Scientist: The target is a cold shock protein from Apilactobacillus: MIKGKVNNFNPDHDFGFLKGEDKNKVFFHGSAVENKTRNEIEIGQQVEYQIAQGMKGPQAVKIRVID

The starting design is an 82-residue minibinder: GGGPEEEAEDRLLMRQMNPIMNSHMKVFKKVRKSKSEAIIRAAFQKVADQNRKLIDEVAKREGLPDLAESVIDFMILKVKMQ

This is the structural model for those sequences.
Amino acid sequence: MIKGKVNNFNPDHDFGFLKGEDKNKVFFHGSAVENKTRNEIEIGQQVEYQIAQGMKGPQAVKIRVID
Amino acid sequence: GGGPEEEAEDRLLMRQMNPIMNSHMKVFKKVRKSKSEAIIRAAFQKVADQNRKLIDEVAKREGLPDLAESVIDFMILKVKMQ
Repeated sequence: MIKGKVNNFNPDHDFGFLKGEDKNKVFFHGSAVENKTRNEIEIGQQVEYQIAQGMKGPQAVKIRVID
Repeated sequence: GGGPEEEAEDRLLMRQMNPIMNSHMKVFKKVRKSKSEAIIRAAFQKVADQNRKLIDEVAKREGLPDLAESVIDFMILKVKMQ
């Protein structure tokens, strides 16, 4: 699991970017957040996540808000 | 770093992503009933190509490799989840 934070989130389009502890940004869709609904996702929330395998573009998956 | 400069860069990122996502959303509305994944993917690829300059600018500035493919994958998933 990679640790990071919710850096950006657009709830209308249901997407955003996470920023890992390595300072890299990665695209995510809100439905990949397992323990919060779209309306509960907030910029600055601490997360754990994985980078999807087998997709053409990087995206975060199995995202959990941990704070 | 953090603070006002990072916040301004984050606002610019989302300001530029909005027209990219809106363009893909227009095509999503046209293709969401199609049964052919190949037709759906080709349609989103065309949208990405039409927005290539802006997508590449964002990807380079933000360090987001393969951003066009991440957006296409997002849109394909959106079609499947409806």

How does it sit?

Colleague: All structures and binding outcomes here are computed, with no experiment behind them. The binder's first and third helices cover an aromatic patch, laying Leu13, Met14, Met17 and Phe74 across target Phe15, Phe17 and Phe27. Nearby, binder Glu6 forms a salt bridge with target Lys19, while binder Asp10 and Glu62 pair with target Lys25.

Scientist: The first step makes the binder replacements Gly3Ser and Ser70Val. Loop residue Gly3 has no lasting contact; Ser70, in helix 3, touches target Phe27 and Gly57 and hydrogen-bonds to the Pro58 backbone. What happens?

Colleague: Predicted binding is improved, making this the current lead. Ser3 stays free, while Val70 rests against target Phe27, Gly57, Pro58 and Gln59. Valine may suit this largely nonpolar spot, though neither replacement is tested alone.

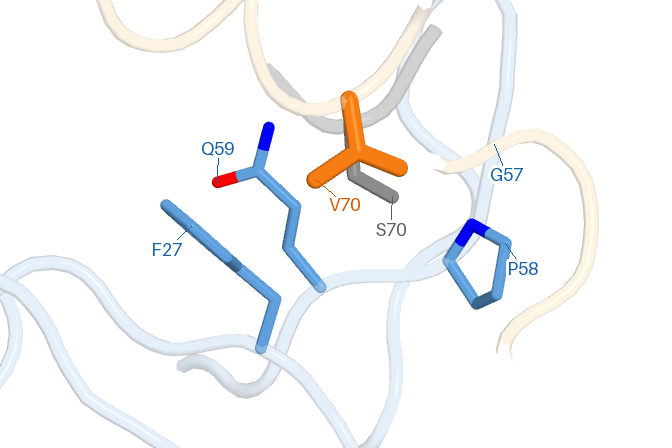
Ser70Val with target Phe27, Gly57, Pro58 and Gln59, showing the old side chain in gray, the new in orange and target residues in blue. These views use one predicted model apiece and draw its polar contacts as dashes; some don't hold up in repeat predictions, and the text doesn't count them.

Scientist: What about Asp10His with Asp66Met? In helix 1, Asp10 hydrogen-bonds to target Asn7 and Asn8 besides pairing with Lys25. Loop residue Asp66 touches target Gly57.

Colleague: That is a poorer predicted binder, so the current lead stands. His10 keeps both hydrogen bonds and Met66 keeps the loop contact, but the salt bridge to target Lys25 disappears, which may be the cost.

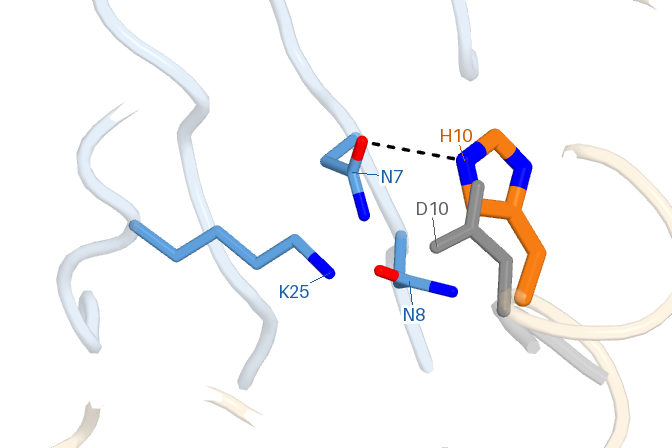
Asp10His with target Asn7, Asn8 and Lys25.

Scientist: And Met81Leu? In the current lead, this helix 3 methionine only grazes target His29 and Ser31.

Colleague: Predicted binding is essentially unchanged, and Met81 stays. Leucine brushes the same residues, probably too lightly to matter.

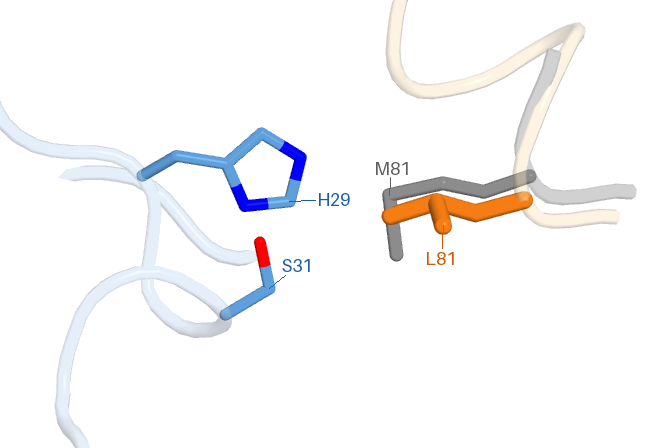
Met81Leu with target His29 and Ser31.

Scientist: Next come Leu77Lys and Lys78Asn in helix 3. Leu77 leans on target His29, and Lys78 hydrogen-bonds to the backbone of target His13.

Colleague: The pair improves predicted binding and is kept. Lys77 still meets target His29, which now also gains a hydrogen bond with Asn78 and packing from binder Met81. Engaging that histidine more fully plausibly helps.

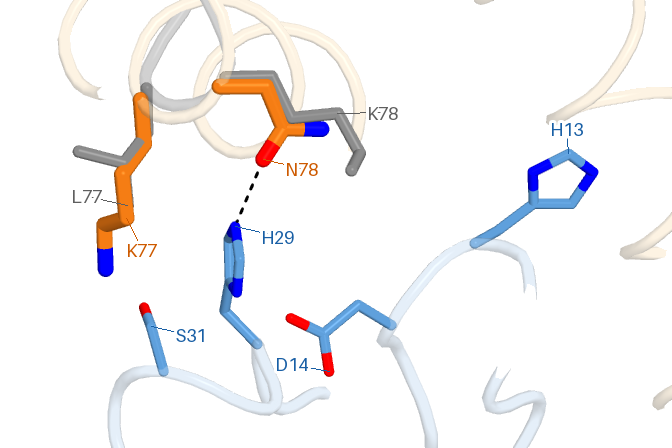
Leu77Lys and Lys78Asn with target His13, Asp14, His29 and Ser31.

Scientist: How do Met25Glu and Phe74Tyr fare? Met25, in helix 1, skims target His13; Phe74 sits among target Asp14, Phe15, Phe27 and His29.

Colleague: Predicted binding is sharply reduced, and both are dropped. Each new residue hydrogen-bonds to target His13, but Tyr74 loses target Asp14 and Phe15, and binder Lys77 and Met81 lose their packing. The added hydroxyl may displace the ring.

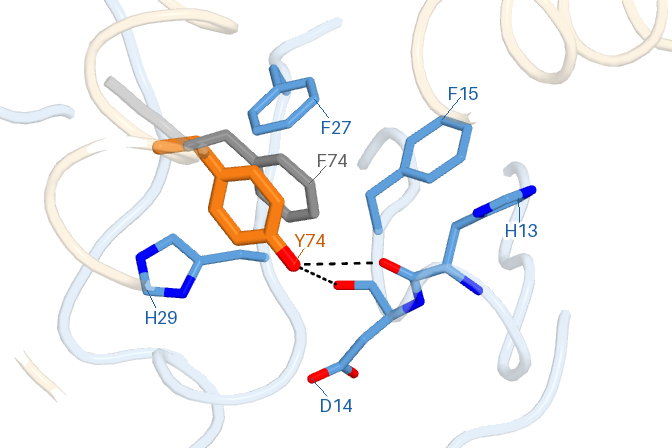
Phe74Tyr with target His13, Asp14, Phe15, Phe27 and His29.

Scientist: What of Leu13Ala and Glu69Gln? Leu13, in helix 1, covers target Phe17; Glu69, in helix 3, lies against target Lys56.

Colleague: They give a much poorer predicted binder and are discarded. Gln69 keeps its contact, but Ala13 no longer reaches the target, and binder Met81 loses its packing too. Alanine is probably too short to cover the aromatic ring.

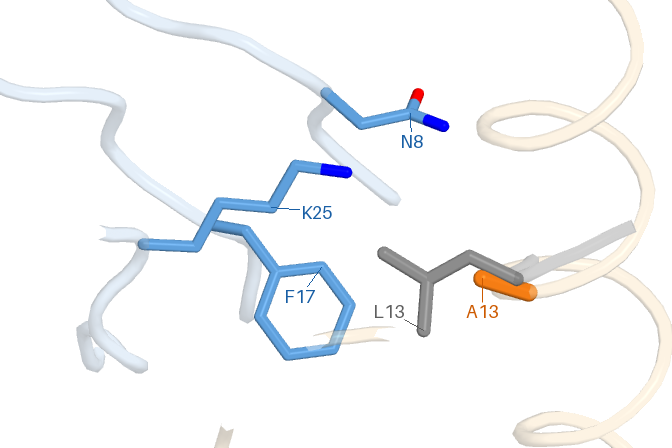
Leu13Ala with target Asn8, Phe17 and Lys25.

Scientist: Then Val70Phe with Asn78Leu? Val70 meets target Phe27 and Gly57 through Gln59, while Asn78 bonds to target His29.

Colleague: Predicted binding is greatly reduced, so neither stays. No reliable bound arrangement emerges, leaving crowding at position 70 or a lost hydrogen bond at 78 as guesses.

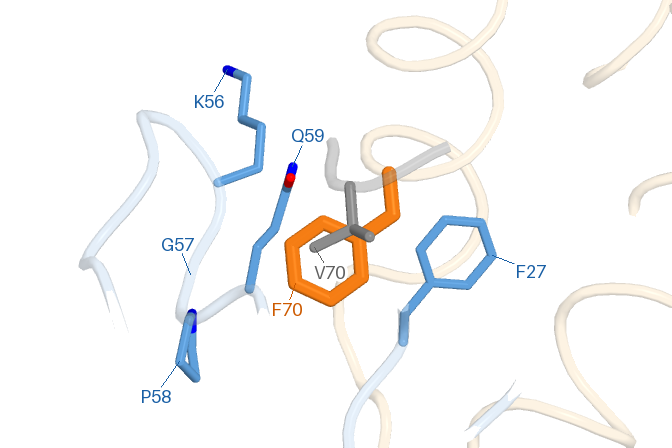
Val70Phe with target Phe27 and Lys56 through Gln59.

Scientist: And Leu13Arg alone, replacing the leucine on target Phe17?

Colleague: This is a far poorer predicted binder, and Leu13 remains. The variant cannot be placed with confidence; a long, charged side chain presumably suits that hydrophobic contact badly.

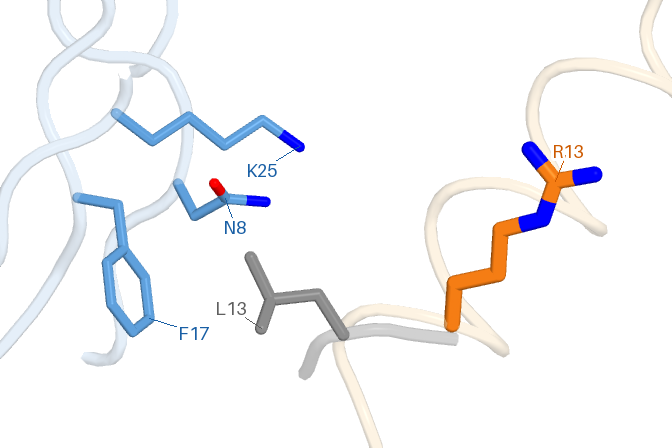
Leu13Arg, laid onto the earlier design's pose, with target Asn8, Phe17 and Lys25.

Scientist: Suppose Asp10His comes with Phe74Trp, changing a partner of target Lys25 and the ring against target Phe15 and Phe27?

Colleague: Predicted binding is heavily reduced, and the current lead holds. The new contacts are uncertain. Tryptophan may be too bulky, but Asp10His also appears in an earlier setback.

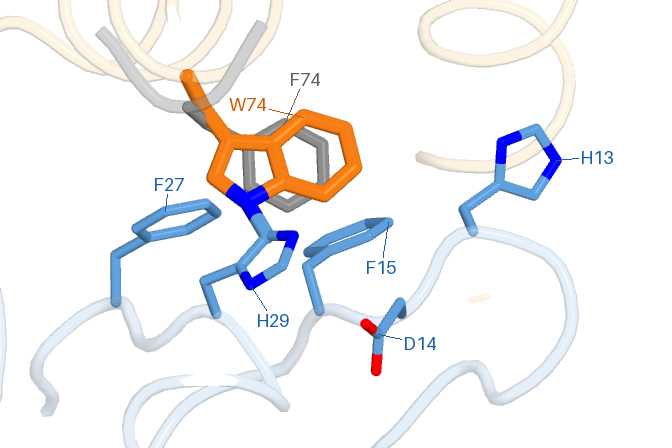
Phe74Trp with target His13, Asp14, Phe15, Phe27 and His29.

Scientist: What does Met75Trp do? Met75, in helix 3, has no persistent target contact.

Colleague: It improves predicted binding and joins the current lead. Trp75 only brushes target His13, so the contacts do not really explain the gain.

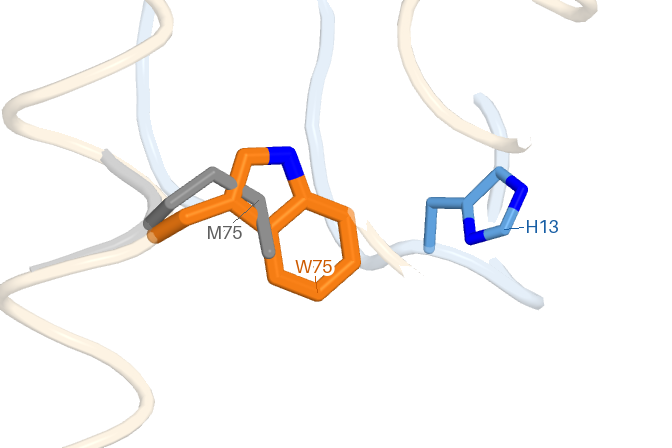
Met75Trp with target His13.

Scientist: Now take Ile39Thr, Val58Ile, Asp66Gly and Val70Ile. The first two sites, in helix 2, lack steady target contacts. Asp66 touches target Gly57, as does Val70, along with target Phe27, Pro58 and Gln59.

Colleague: Predicted binding is about the same, so none is adopted. Thr39 and Ile58 stay clear, Gly66 grazes target Lys56, and Ile70 keeps all its partners except target Pro58. Isoleucine seems tolerable there, although effects could cancel.

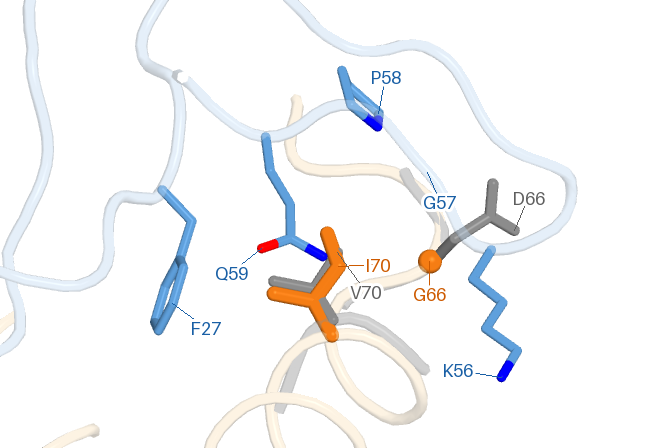
Val70Ile and Asp66Gly with target Phe27 and Lys56 through Gln59.

Scientist: How about Met25Arg and Phe74Met? Met25 now rests on target His13, and Phe74 retains its usual neighbors.

Colleague: The result is a much poorer predicted binder, which is set aside. Arg25 adds a hydrogen bond to target His13, but Met74 loses target Asp14, and binder Lys77 comes off target His29. A flexible chain may fill this site less well than a flat ring.

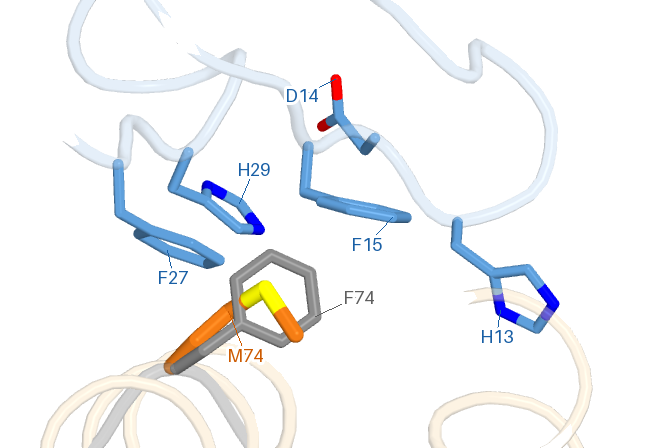
Phe74Met with target His13, Asp14, Phe15, Phe27 and His29.

Scientist: And Leu13Trp with Met14Ser? Both helix 1 residues touch target Phe17, and Met14 also meets target Asn8 and Phe15.

Colleague: Predicted binding is steeply reduced, so both originals stay. Without a trustworthy placement, I can only suggest that tryptophan crowds the patch while serine leaves part of it bare.

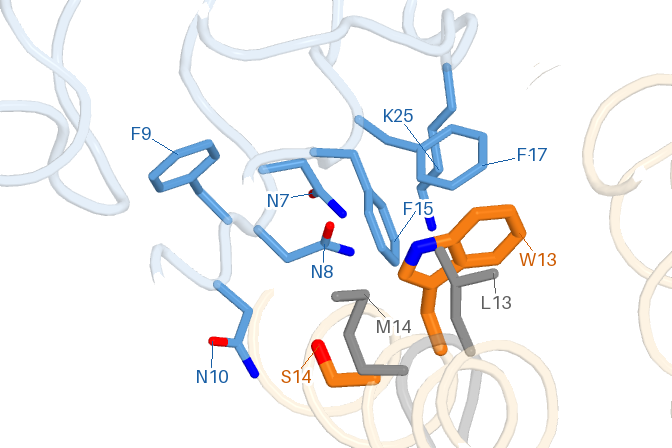
Met14Ser and Leu13Trp with target Asn7 through Asn10, Phe15, Phe17 and Lys25.

Scientist: Another step combines Gly2Asp, Met25Ala, Val71Ile and Asp73Ala. Gly2, in the opening loop, and Val71, in helix 3, have no stable contacts. Met25 touches target His13; Asp73 pairs with target Lys56 and hydrogen-bonds to target Gln59.

Colleague: Together they make a better predicted binder, and all carry forward. Asp2 forms salt bridges with target Lys5 and Lys19, and binder Glu6 gains one with target Lys23. Ala25 merely skims target His13, against which binder Trp75 now settles. Ile71 stays clear, and Ala73 retains only packing with target Lys56. The new charge pairs may outweigh the lost polar bonds, but no replacement is isolated.

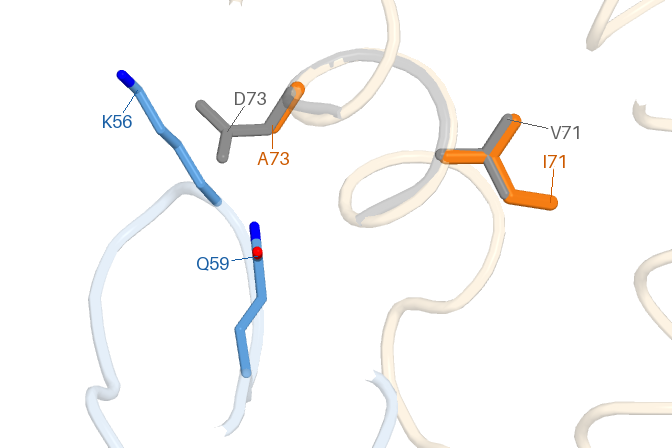
Asp73Ala and Val71Ile with target Lys56 and Gln59.

Scientist: What follows from Asp10Thr, Met14Leu, Phe74Leu and Lys77Asp? Asp10 pairs with target Lys25, Met14 and Phe74 cover the aromatic patch, and Lys77 touches target His29 and hydrogen-bonds to target Ser31.

Colleague: Predicted binding is greatly reduced, and none is kept. The complex is too uncertain to read contacts from; several parts of the interface are probably disturbed at once.

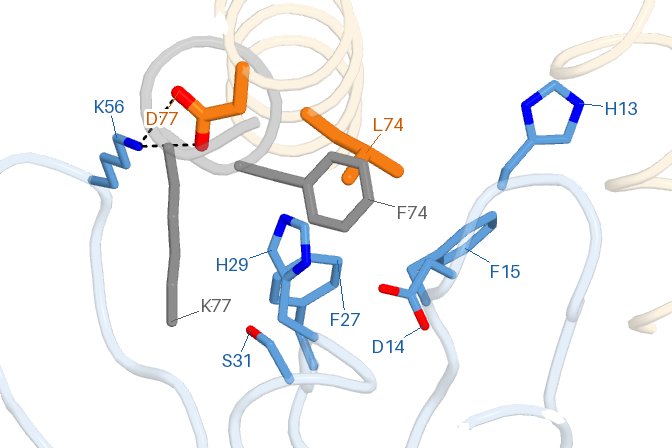
Phe74Leu and Lys77Asp with target residues including Phe15, Phe27, His29 and Ser31.

Scientist: And Asp2Gly, Ala25Glu, Phe74Tyr and Met81Arg? Asp2 pairs with target Lys5 and Lys19, Ala25 grazes target His13, Phe74 occupies its aromatic site, and Met81 lies on target His29 and Ser31.

Colleague: That is a far poorer predicted binder, leaving the current lead in place. Glu25 and Tyr74 hydrogen-bond to target His13, but Tyr74 loses target Asp14, Gly2 contacts nothing, and Arg81 hardly reaches target His29. Binder Glu6 also loses target Lys23. Lost salt bridges and packing could both contribute.

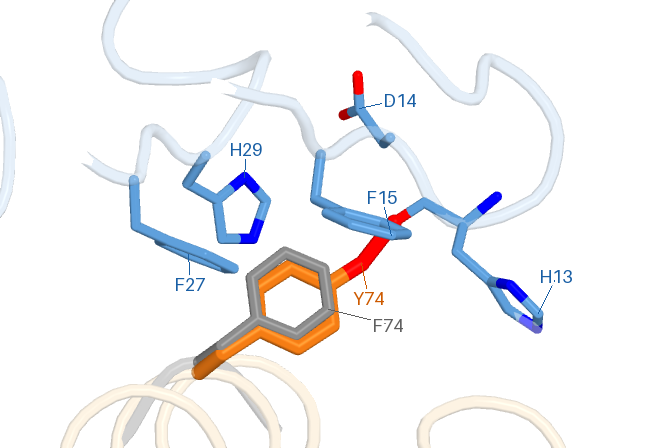
Phe74Tyr with target His13, Asp14, Phe15, Phe27 and His29.

Scientist: Which design is best overall?

Colleague: The one carrying Gly2Asp, Gly3Ser, Met25Ala, Ser70Val, Val71Ile, Asp73Ala, Met75Trp, Leu77Lys and Lys78Asn. It is a far better predicted binder than the start, with a confidently modelled interface: GDSPEEEAEDRLLMRQMNPIMNSHAKVFKKVRKSKSEAIIRAAFQKVADQNRKLIDEVAKREGLPDLAEVIIAFWIKNVKMQ

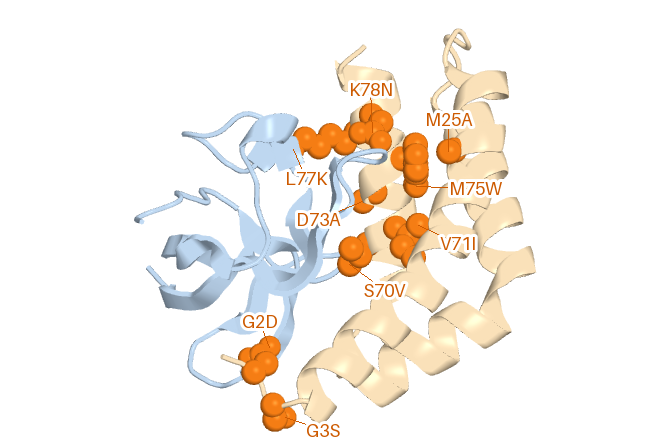
The final complex, with the target pale blue, the binder pale orange and side chains that differ from the start as orange spheres.

Scientist: So what does this target want from a binder?

Colleague: The predictions favor a well-fitted hydrophobic cover for target Phe15, Phe17 and Phe27, supplied by binder Leu13, Met14, Met17, Met21 and Phe74, with a branched aliphatic residue such as valine at 70. Around it, they favor acidic residues at binder positions 2, 6, 10 and 62 facing the target's lysines, Trp75 beside target His13, and Lys77, Asn78 and Met81 around target His29.

They argue against shrinking or charging position 13. Every variant replacing binder Phe74 or Asp10 also has reduced predicted binding, as does the one with an aromatic at 70, though always alongside other replacements. Avoid trading central packing for extra hydrogen bonds to target His13, which never compensate in these predictions.